# Antibody contacts on the helical face of an HPt domain-containing protein

The target is an HPt domain-containing protein from Janthinobacterium sp. AD80, possibly represented here by a single domain. The site is a mostly helical surface where small side chains lie among charged and aromatic ones.

Target sequence: MFGEDRLVQGEILALFVAETRDRLAGIAHALRYARMASARVLEQEIFDTSTALGLVQLRQLSGAAVHASFNNDIEAQRRLHADLLMALEVLSSAVTQLQQPQLYEDRRRDTESQR

Starting antibody Fv: VH: EVQLVESGGGLIQPGGSLRLSCAASGLTLINSWMSWVRQAPGKGLEWVSVIYGNIFTSYADSVKGRFTISRDNSKNTLYLQMNSLRAEDTAVYYCARLDGPLDSWGQGTLVTVSS VL: DIQMTQSPSSLSASVGDRVTITCQASQDDDYILNWYQQKPGKAPKLLIYDANKLHTGVPSRFSGSGSGTDFTFTISSLQPEDIATYYCQQEDYSSYTFGQGTRLEIK

Co-folded model of the target and the binder:
Amino acid sequence: MFGEDRLVQGEILALFVAETRDRLAGIAHALRYARMASARVLEQEIFDTSTALGLVQLRQLSGAAVHASFNNDIEAQRRLHADLLMALEVLSSAVTQLQQPQLYEDRRRDTESQR
Amino acid sequence: EVQLVESGGGLIQPGGSLRLSCAASGLTLINSWMSWVRQAPGKGLEWVSVIYGNIFTSYADSVKGRFTISRDNSKNTLYLQMNSLRAEDTAVYYCARLDGPLDSWGQGTLVTVSS
Amino acid sequence: DIQMTQSPSSLSASVGDRVTITCQASQDDDYILNWYQQKPGKAPKLLIYDANKLHTGVPSRFSGSGSGTDFTFTISSLQPEDIATYYCQQEDYSSYTFGQGTRLEIK
Repeated sequence: MFGEDRLVQGEILALFVAETRDRLAGIAHALRYARMASARVLEQEIFDTSTALGLVQLRQLSGAAVHASFNNDIEAQRRLHADLLMALEVLSSAVTQLQQPQLYEDRRRDTESQR
Repeated sequence: EVQLVESGGGLIQPGGSLRLSCAASGLTLINSWMSWVRQAPGKGLEWVSVIYGNIFTSYADSVKGRFTISRDNSKNTLYLQMNSLRAEDTAVYYCARLDGPLDSWGQGTLVTVSS
Repeated sequence: DIQMTQSPSSLSASVGDRVTITCQASQDDDYILNWYQQKPGKAPKLLIYDANKLHTGVPSRFSGSGSGTDFTFTISSLQPEDIATYYCQQEDYSSYTFGQGTRLEIK
């Protein structure tokens, strides 16, 4: 796209990452108390926003989580939550690379060691 | 069995900095909801901060901008960096897992901020 | 801006009495409500979680009830070892708020 669009894309994706971290924390809290409807609301929001941004892996995982919520399958919910956490970290690293390619090489090593 | 052992408390002058540590055993910090909770002498409990995995942190308004919660997964140790300390930060600081029925507390470490 | 108001702030009761402590939230935001016991010089101990669920190992004389903004903690028959300060605590995913505490003494 445009060079200014790359910067705008990076800012949009960074906002998505920040909002999705909050949603994943909220999902974990809802699952703590078996509040499946509350978890499902947040899973649906990840599905809708990841769909709008073309983020295929996050869309697929959150869609599966919504399905698991309707089935009251808490074990699947916990597995999918862990998968969503991992997928978001991969995206977070890619967003850093998109905004600052040279700094990404150095920050990627630091971010992985911080984990 | 979960054990949480705080350390790093002591006497410090106003405006100073101090870092508290919480050594954890019987749980893995990356998968846990960990908090700092403080109690001023003769007063009630006050939640300070929470960290969930590597994705989420939050702070009470009274410490926001001055305190930083973090962890070192290789040492299974939680930290609280306290900067710009004030007399009202004087308290016993507890490290705790606040995760519904998975509730565990350390014995606390005393921080005294006085001239 | 959730505030937790705990009542009473202190009380004295005899062994065998029924003790009731209340906790009121300023808003009903579907938060989780827990009850803690703290004995002097000790870390707090969870008694009741999610309003009415008894934590493992807690005697059945302790109970909790309520929903929305009004919650009640009850000791059905007070024992000498129940001397402590009791806290309600509200949680969501991003914060925890303790009530100011209720100091319970045995008369």

All structures and effects on binding are computed, not measured. Numbering is sequential along each chain. Antibody residues are marked heavy or light, and unmarked residues belong to the target. Each variant is made from, and compared with, the best design so far.

## Around Ala25, His29 and Arg32

The first variant changes heavy tryptophan 33 to phenylalanine, heavy phenylalanine 56 to methionine, light aspartate 50 to tyrosine and light tyrosine 96 to histidine. Originally, both heavy rings rest on Ala25, light Asp50 pairs with Arg35, and light Tyr96 grazes Arg32. The variant is a far poorer predicted binder, with no reliable pose to show why.

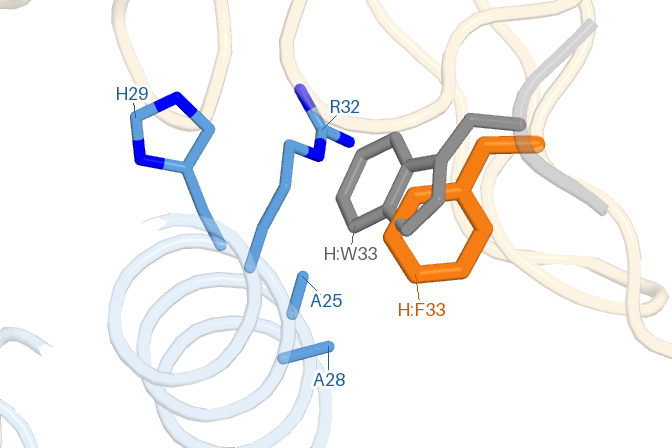
Heavy tryptophan 33 to phenylalanine is overlaid on the earlier pose, with the old side chain gray, the new one orange, and target Ala25, Ala28, His29 and Arg32 blue. The close-ups each come from a single predicted structure, whose polar contacts are dashed; some don't hold up in repeat predictions, and the text doesn't count them.

Light aspartate 92 to glycine removes a CDR-L3 side chain that only brushes His29. This is expected to reduce affinity sharply. The pose becomes uncertain, perhaps because glycine loosens the loop between light Glu91 and light Tyr93, which both contact the target.

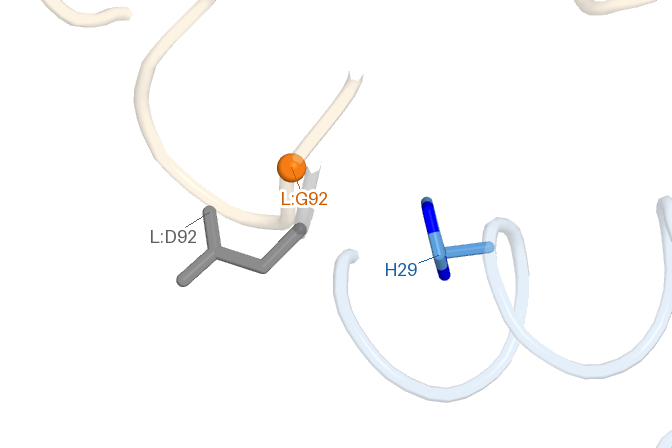
Light aspartate 92 to glycine is shown beside His29.

Light asparagine 34 to histidine alters a CDR-L1 residue at the edge of Tyr33. The edit is expected to hurt badly. The antibody sits differently and the histidine finds no lasting contact, suggesting that the ring fits poorly in the original arrangement.

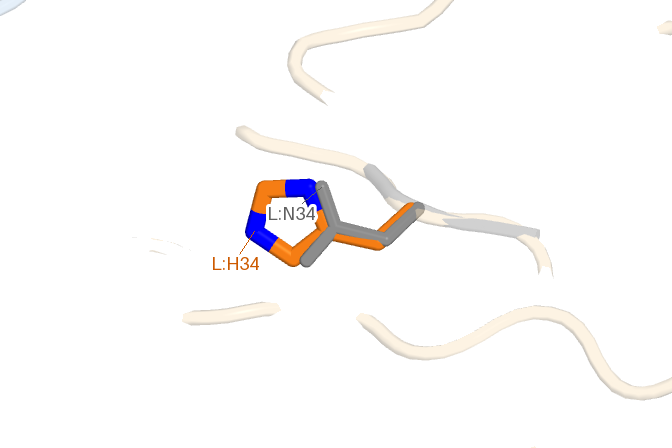
Light asparagine 34 to histidine is shown in the variant's pose.

Heavy tryptophan 33 to phenylalanine returns alongside heavy asparagine 54 to aspartate, heavy phenylalanine 56 to glycine and light glutamate 91 to histidine. The original rings cover Ala25, heavy Asn54 makes a backbone hydrogen bond with Arg21, and light Glu91 engages His29, Arg32 and Tyr33. Predicted binding is much poorer, and no dependable pose emerges. Lost aromatic packing may contribute.

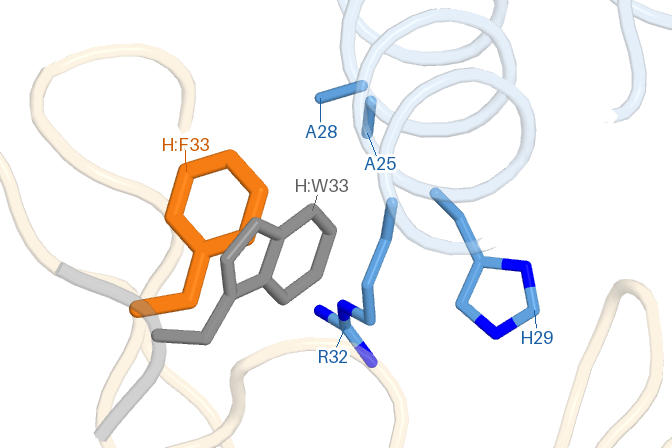
Heavy tryptophan 33 to phenylalanine is overlaid near Ala25, Ala28, His29 and Arg32.

Another variant combines heavy tyrosine 52 to threonine, heavy aspartate 99 to glycine, light tyrosine 49 to lysine and light aspartate 92 to glycine. Heavy Tyr52 covers Ala25 and Ala28, heavy Asp99 pairs with Arg32, and the light residues skim Tyr33 and His29. The set is expected to reduce affinity greatly. It cannot be placed reliably, as with light Gly92 alone.

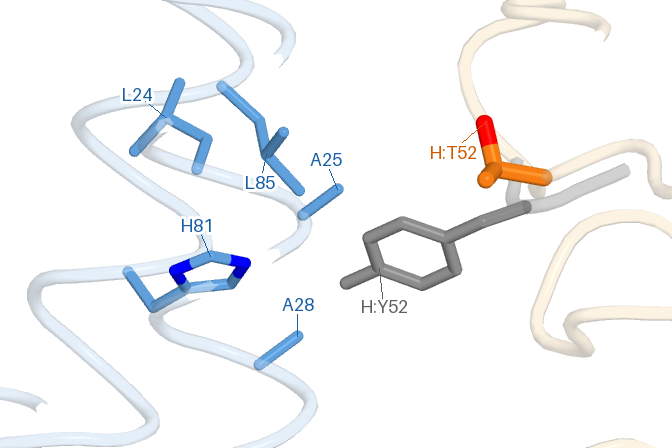
Heavy tyrosine 52 to threonine is overlaid near Leu24, Ala25, Ala28 and Leu85.

Heavy tyrosine 52 to phenylalanine, heavy asparagine 54 to tyrosine, light asparagine 34 to tryptophan and light aspartate 50 to tryptophan replace residues touching Ala25, Arg21, Tyr33 and Arg35, respectively. The result is a much poorer predicted binder with an unsettled pose. Crowding and removal of the charge opposite Arg35 are plausible causes.

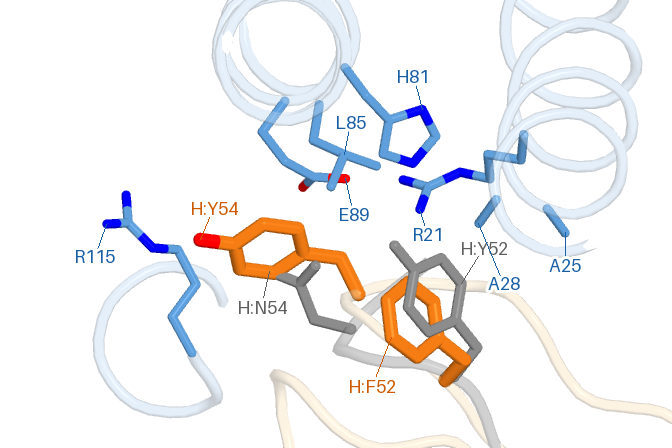
Heavy tyrosine 52 to phenylalanine and heavy asparagine 54 to tyrosine are overlaid near Arg21, Ala25, Ala28 and Leu85.

Heavy aspartate 99 to tyrosine replaces the CDR-H3 acid that forms a salt bridge with Arg32. It is expected to hurt severely. The pose shifts, the tyrosine has no stable partner, and Arg32 also loses heavy Trp33 and light Glu91. The aspartate probably holds this flexible arginine in place for its neighbours.

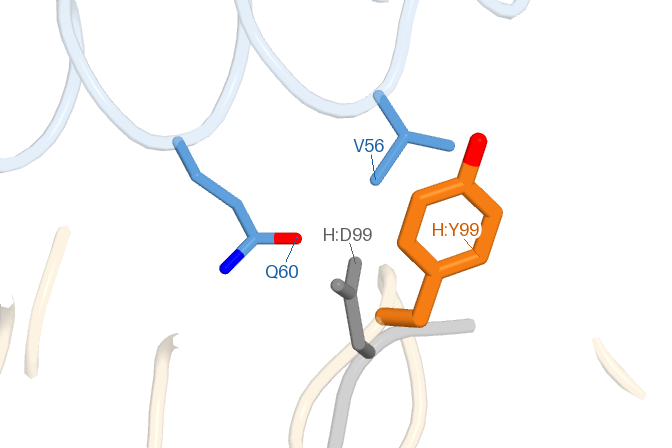
Heavy aspartate 99 to tyrosine appears in the variant's pose with Val56 and Gln60.

## CDR-L3, Asp22 and His29

Still on the starting design, light serine 94 to arginine lengthens a residue with no regular target contact. This variant is a better predicted binder and is carried forward. The arginine forms a salt bridge with Asp22, apparently reaching a charge too distant for serine. Heavy Trp33 also gains packing against His29, and heavy Ile55 against Ala25.

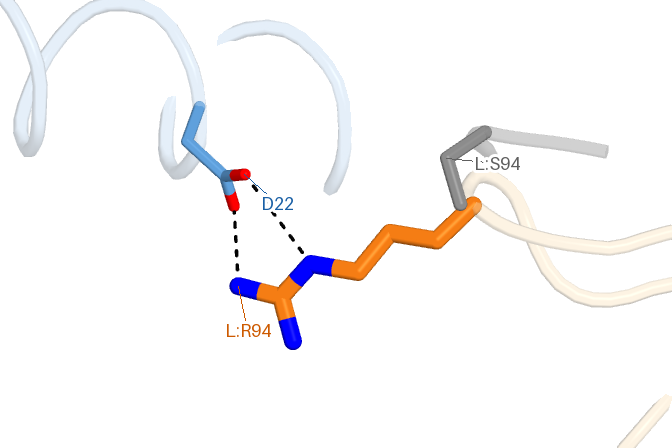
Light serine 94 to arginine is shown with Asp22.

Light tyrosine 93 to tryptophan enlarges a residue that hydrogen-bonds to Asp22 and lies across Asp22, Ala25, Gly26 and His29. Predicted affinity is essentially unchanged, and the edit is not kept. Tryptophan adds contact with Leu42 and a bond to the Asp22 backbone, but either ring seems adequate for this patch.

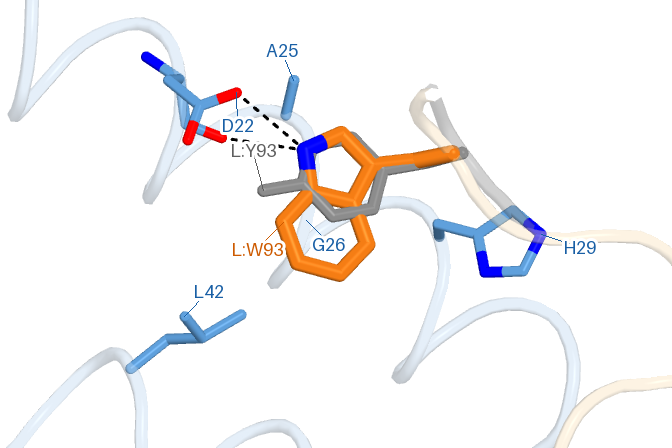
Light tyrosine 93 to tryptophan is shown with Asp22, Ala25, Gly26, His29 and Leu42.

Light aspartate 92 to asparagine neutralizes the residue bordering His29. The variant is a comparable predicted binder and is set aside. The faint contact persists, so the earlier glycine result probably reflects loop shape more than lost charge.

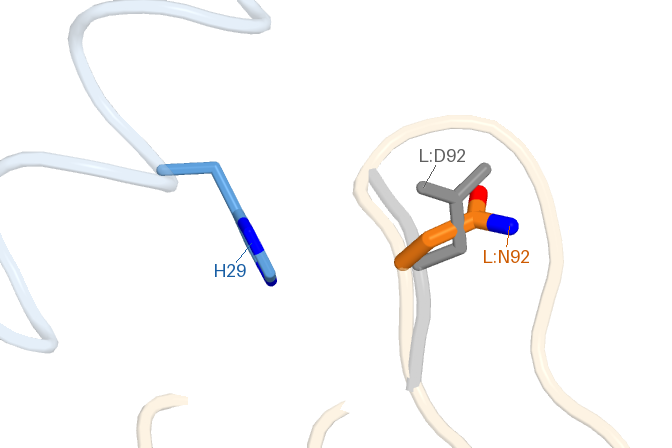
Light aspartate 92 to asparagine is shown beside His29.

## The aromatic contacts and their neighbours

Heavy tyrosine 52 to serine is combined with light tyrosine 49 to glutamine, light glutamate 91 to aspartate and light tyrosine 96 to lysine. The original heavy ring covers Ala25 and Ala28, while the light residues meet His29, Tyr33 or both. Together the edits are expected to reduce affinity. Light Asp91 preserves the hydrogen bonds and light Gln49 packs against Tyr33, but heavy Ser52 loses contact, as does heavy Ile55 with Leu24 and Ala25. The cost may therefore lie on the heavy side.

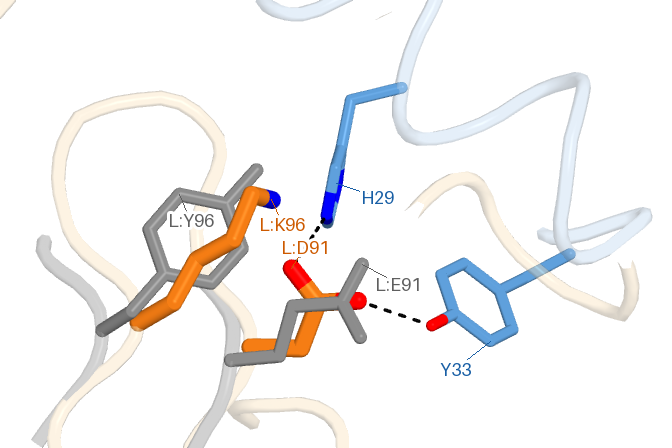
Light glutamate 91 to aspartate and light tyrosine 96 to lysine appear with His29 and Tyr33.

The next variant changes heavy tyrosine 52 to alanine, heavy phenylalanine 56 to leucine, light isoleucine 32 to aspartate and light glutamate 91 to leucine. Beforehand, both heavy residues lie against Ala25 and both light residues against Tyr33. Predicted binding is far poorer. No clear pose forms, possibly because ring packing and hydrogen bonding are removed together.

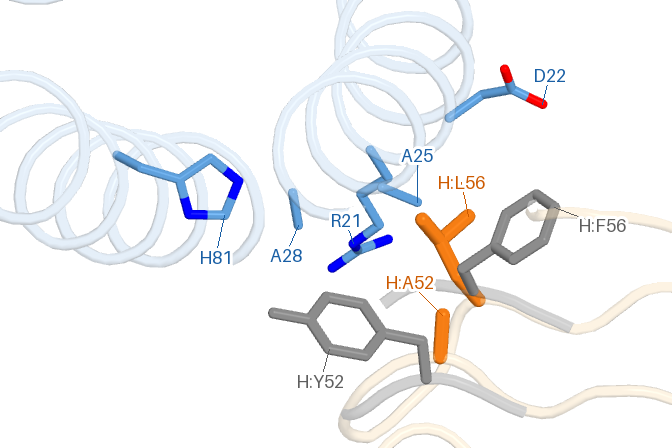
Heavy phenylalanine 56 to leucine and heavy tyrosine 52 to alanine are overlaid near Asp22, Ala25 and Ala28.

Heavy tryptophan 33 to tyrosine alters the CDR-H1 ring spanning Ala25, His29 and Arg32. The edit is expected to hurt. Tyrosine bonds to the Ala25 backbone and contacts Ala28 and His29, but no longer packs against Arg32. The broader indole may cover this surface better.

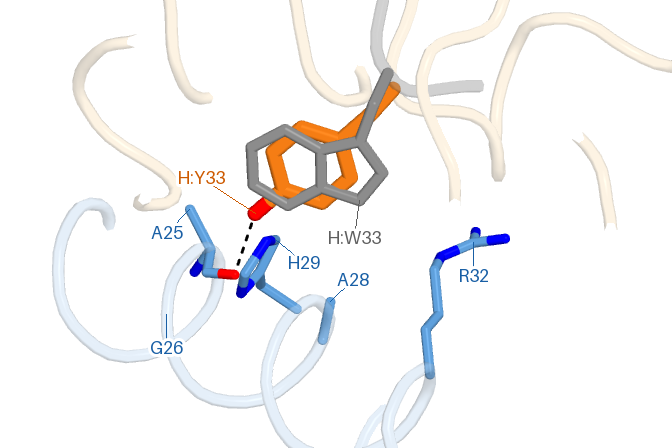
Heavy tryptophan 33 to tyrosine is shown with Ala25, Ala28, His29 and Arg32.

The same edit then accompanies heavy asparagine 31 to serine, heavy aspartate 99 to glutamate and light aspartate 30 to alanine. Heavy Asn31 has no stable partner, whereas the two acids pair with Arg32 and Arg35, respectively. This is a far poorer predicted binder. In a shifted pose, heavy Glu99 retains the salt bridge, but heavy Tyr33 and light Ala30 only graze the target. Losing the light Asp30 bridge plausibly compounds the effect of the smaller ring.

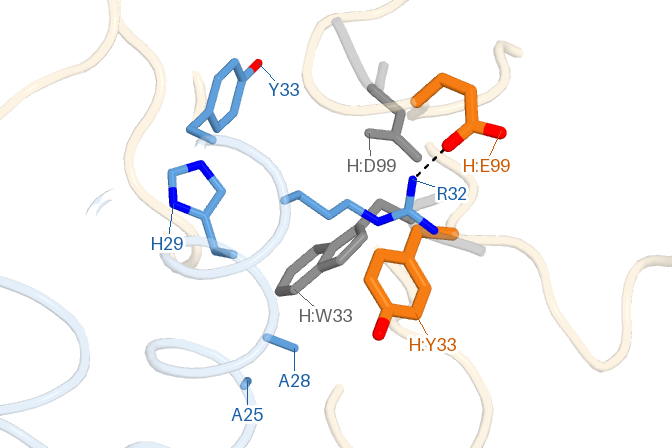
Heavy tryptophan 33 to tyrosine and heavy aspartate 99 to glutamate appear with Ala28, His29, Arg32 and Tyr33.

Heavy phenylalanine 56 to leucine joins light aspartate 50 to lysine, light aspartate 92 to asparagine and light tyrosine 93 to aspartate. The original rings touch Asp22 and Ala25, light Asp50 pairs with Arg35, and light Asp92 borders His29. The combination is expected to reduce affinity steeply and yields no trustworthy pose. Repulsion is a possible cause, since lysine would face Arg35 and the new aspartate Asp22.

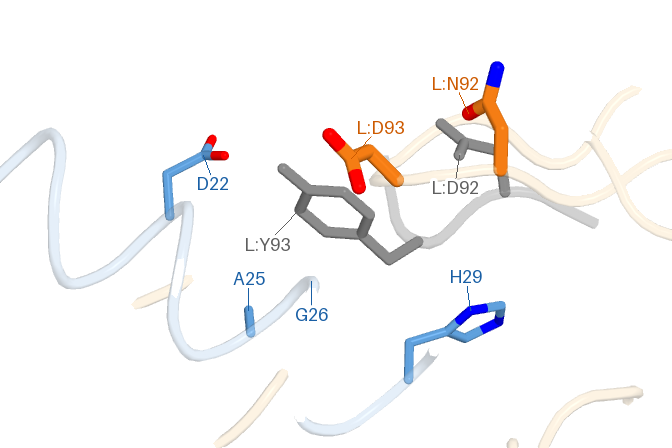
Light tyrosine 93 to aspartate and light aspartate 92 to asparagine are overlaid near Asp22, Ala25, Gly26 and His29.

Heavy tryptophan 33 to histidine, heavy proline 101 to valine, light glutamate 91 to isoleucine and light tyrosine 93 to threonine come next. All the original residues except the proline lie against His29. These edits are expected to hurt greatly. The pose is indeterminate, perhaps because both large rings are gone.

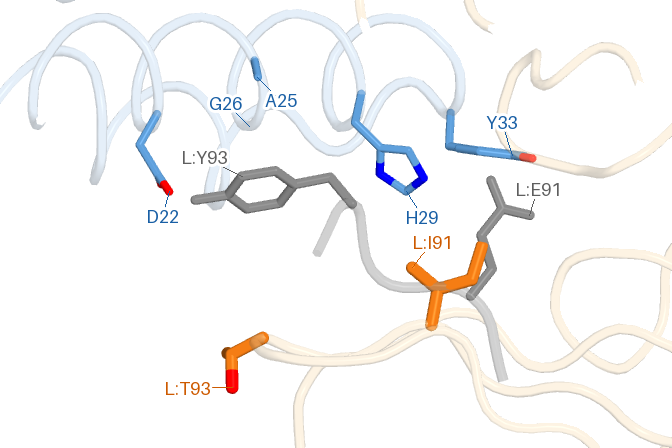
Light tyrosine 93 to threonine and light glutamate 91 to isoleucine are overlaid near Asp22, Ala25, His29 and Tyr33.

## CDR-H2 and the CDR3 loops

Heavy glycine 53 to leucine and heavy proline 101 to aspartate are combined with light glutamate 91 to histidine and light tyrosine 93 to tryptophan. Neither original heavy residue makes lasting contact, while light Glu91 bonds to His29 and Tyr33, and light Tyr93 stretches from Asp22 to His29. The set is expected to enhance affinity, and all four edits are kept. Heavy Leu53 packs against Leu85, light Trp93 reaches Leu42, and light His91 bonds to His29 while resting on Tyr33. Heavy Asp101 has no steady partner. The added hydrophobic contacts may outweigh packing lost by heavy Trp33 and heavy Ile55, but no single edit can be credited, and light Trp93 alone is neutral.

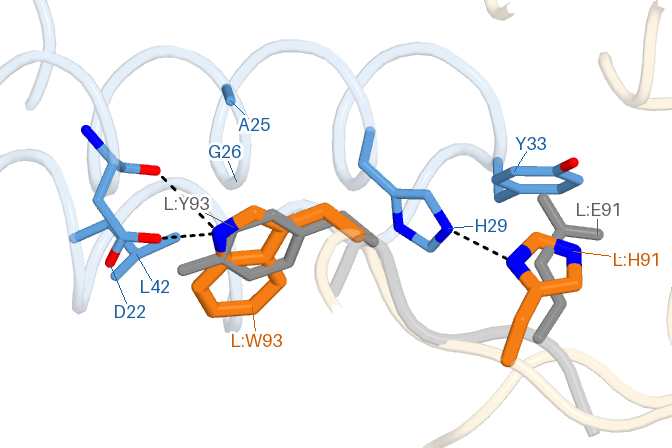
Light tyrosine 93 to tryptophan and light glutamate 91 to histidine appear with Asp22, His29, Tyr33 and Leu42.

Heavy threonine 57 to isoleucine changes a CDR-H2 residue without consistent target contact. Predicted binding stays about level, so threonine remains. Isoleucine also finds no partner, which probably explains the indifference.

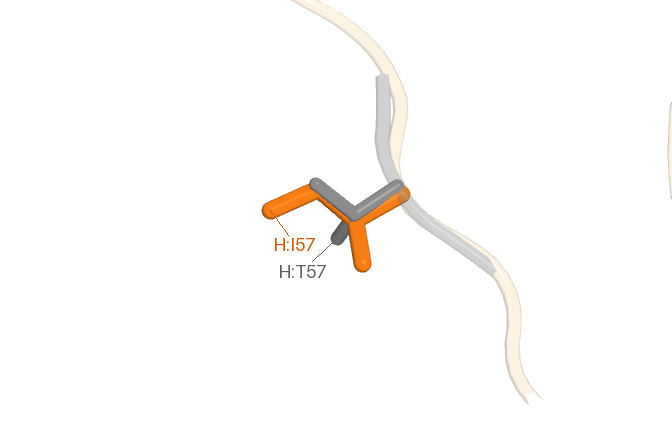
Heavy threonine 57 to isoleucine is shown with no target residue nearby.

## The interface as a whole

The best design overall carries heavy Leu53 and Asp101 with light His91, Trp93 and Arg94. It is a far better predicted binder than the start, and its interface is modelled with confidence.

Final sequences: VH: EVQLVESGGGLIQPGGSLRLSCAASGLTLINSWMSWVRQAPGKGLEWVSVIYLNIFTSYADSVKGRFTISRDNSKNTLYLQMNSLRAEDTAVYYCARLDGDLDSWGQGTLVTVSS VL: DIQMTQSPSSLSASVGDRVTITCQASQDDDYILNWYQQKPGKAPKLLIYDANKLHTGVPSRFSGSGSGTDFTFTISSLQPEDIATYYCQQHDWRSYTFGQGTRLEIK

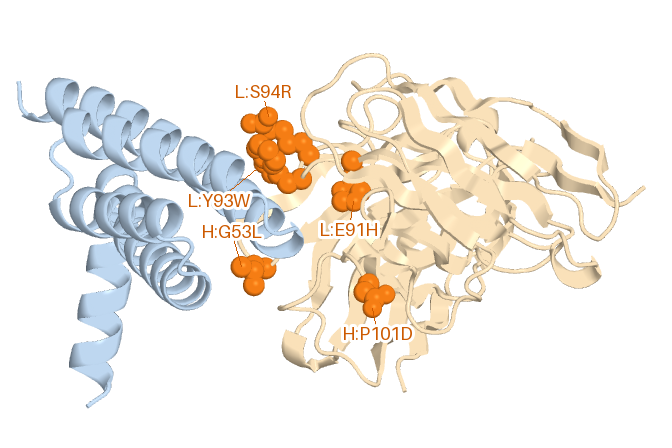
The final complex shows the target in pale blue and the antibody in pale orange, with edited side chains as orange spheres.

The predictions favor broad aromatic side chains over the small residues Ala25, Gly26 and Ala28, supplied by heavy Trp33, Tyr52 and Phe56 and by tyrosine or tryptophan at light 93. Aliphatic heavy Leu53 and Ile55 meet Leu85, while light Ile32 and a hydrogen-bonding residue at light 91 meet His29 and Tyr33. Around this core they favor complementary charges: heavy Asp99 for Arg32, light Asp30 and Asp50 for Arg35, and light Arg94 for Asp22.

Single edits argue against tyrosine at heavy 33 or 99, histidine at light 34 and glycine at light 92. Less directly, the combined variants argue against shrinking several interface rings at once or placing like charges opposite Asp22 and Arg35.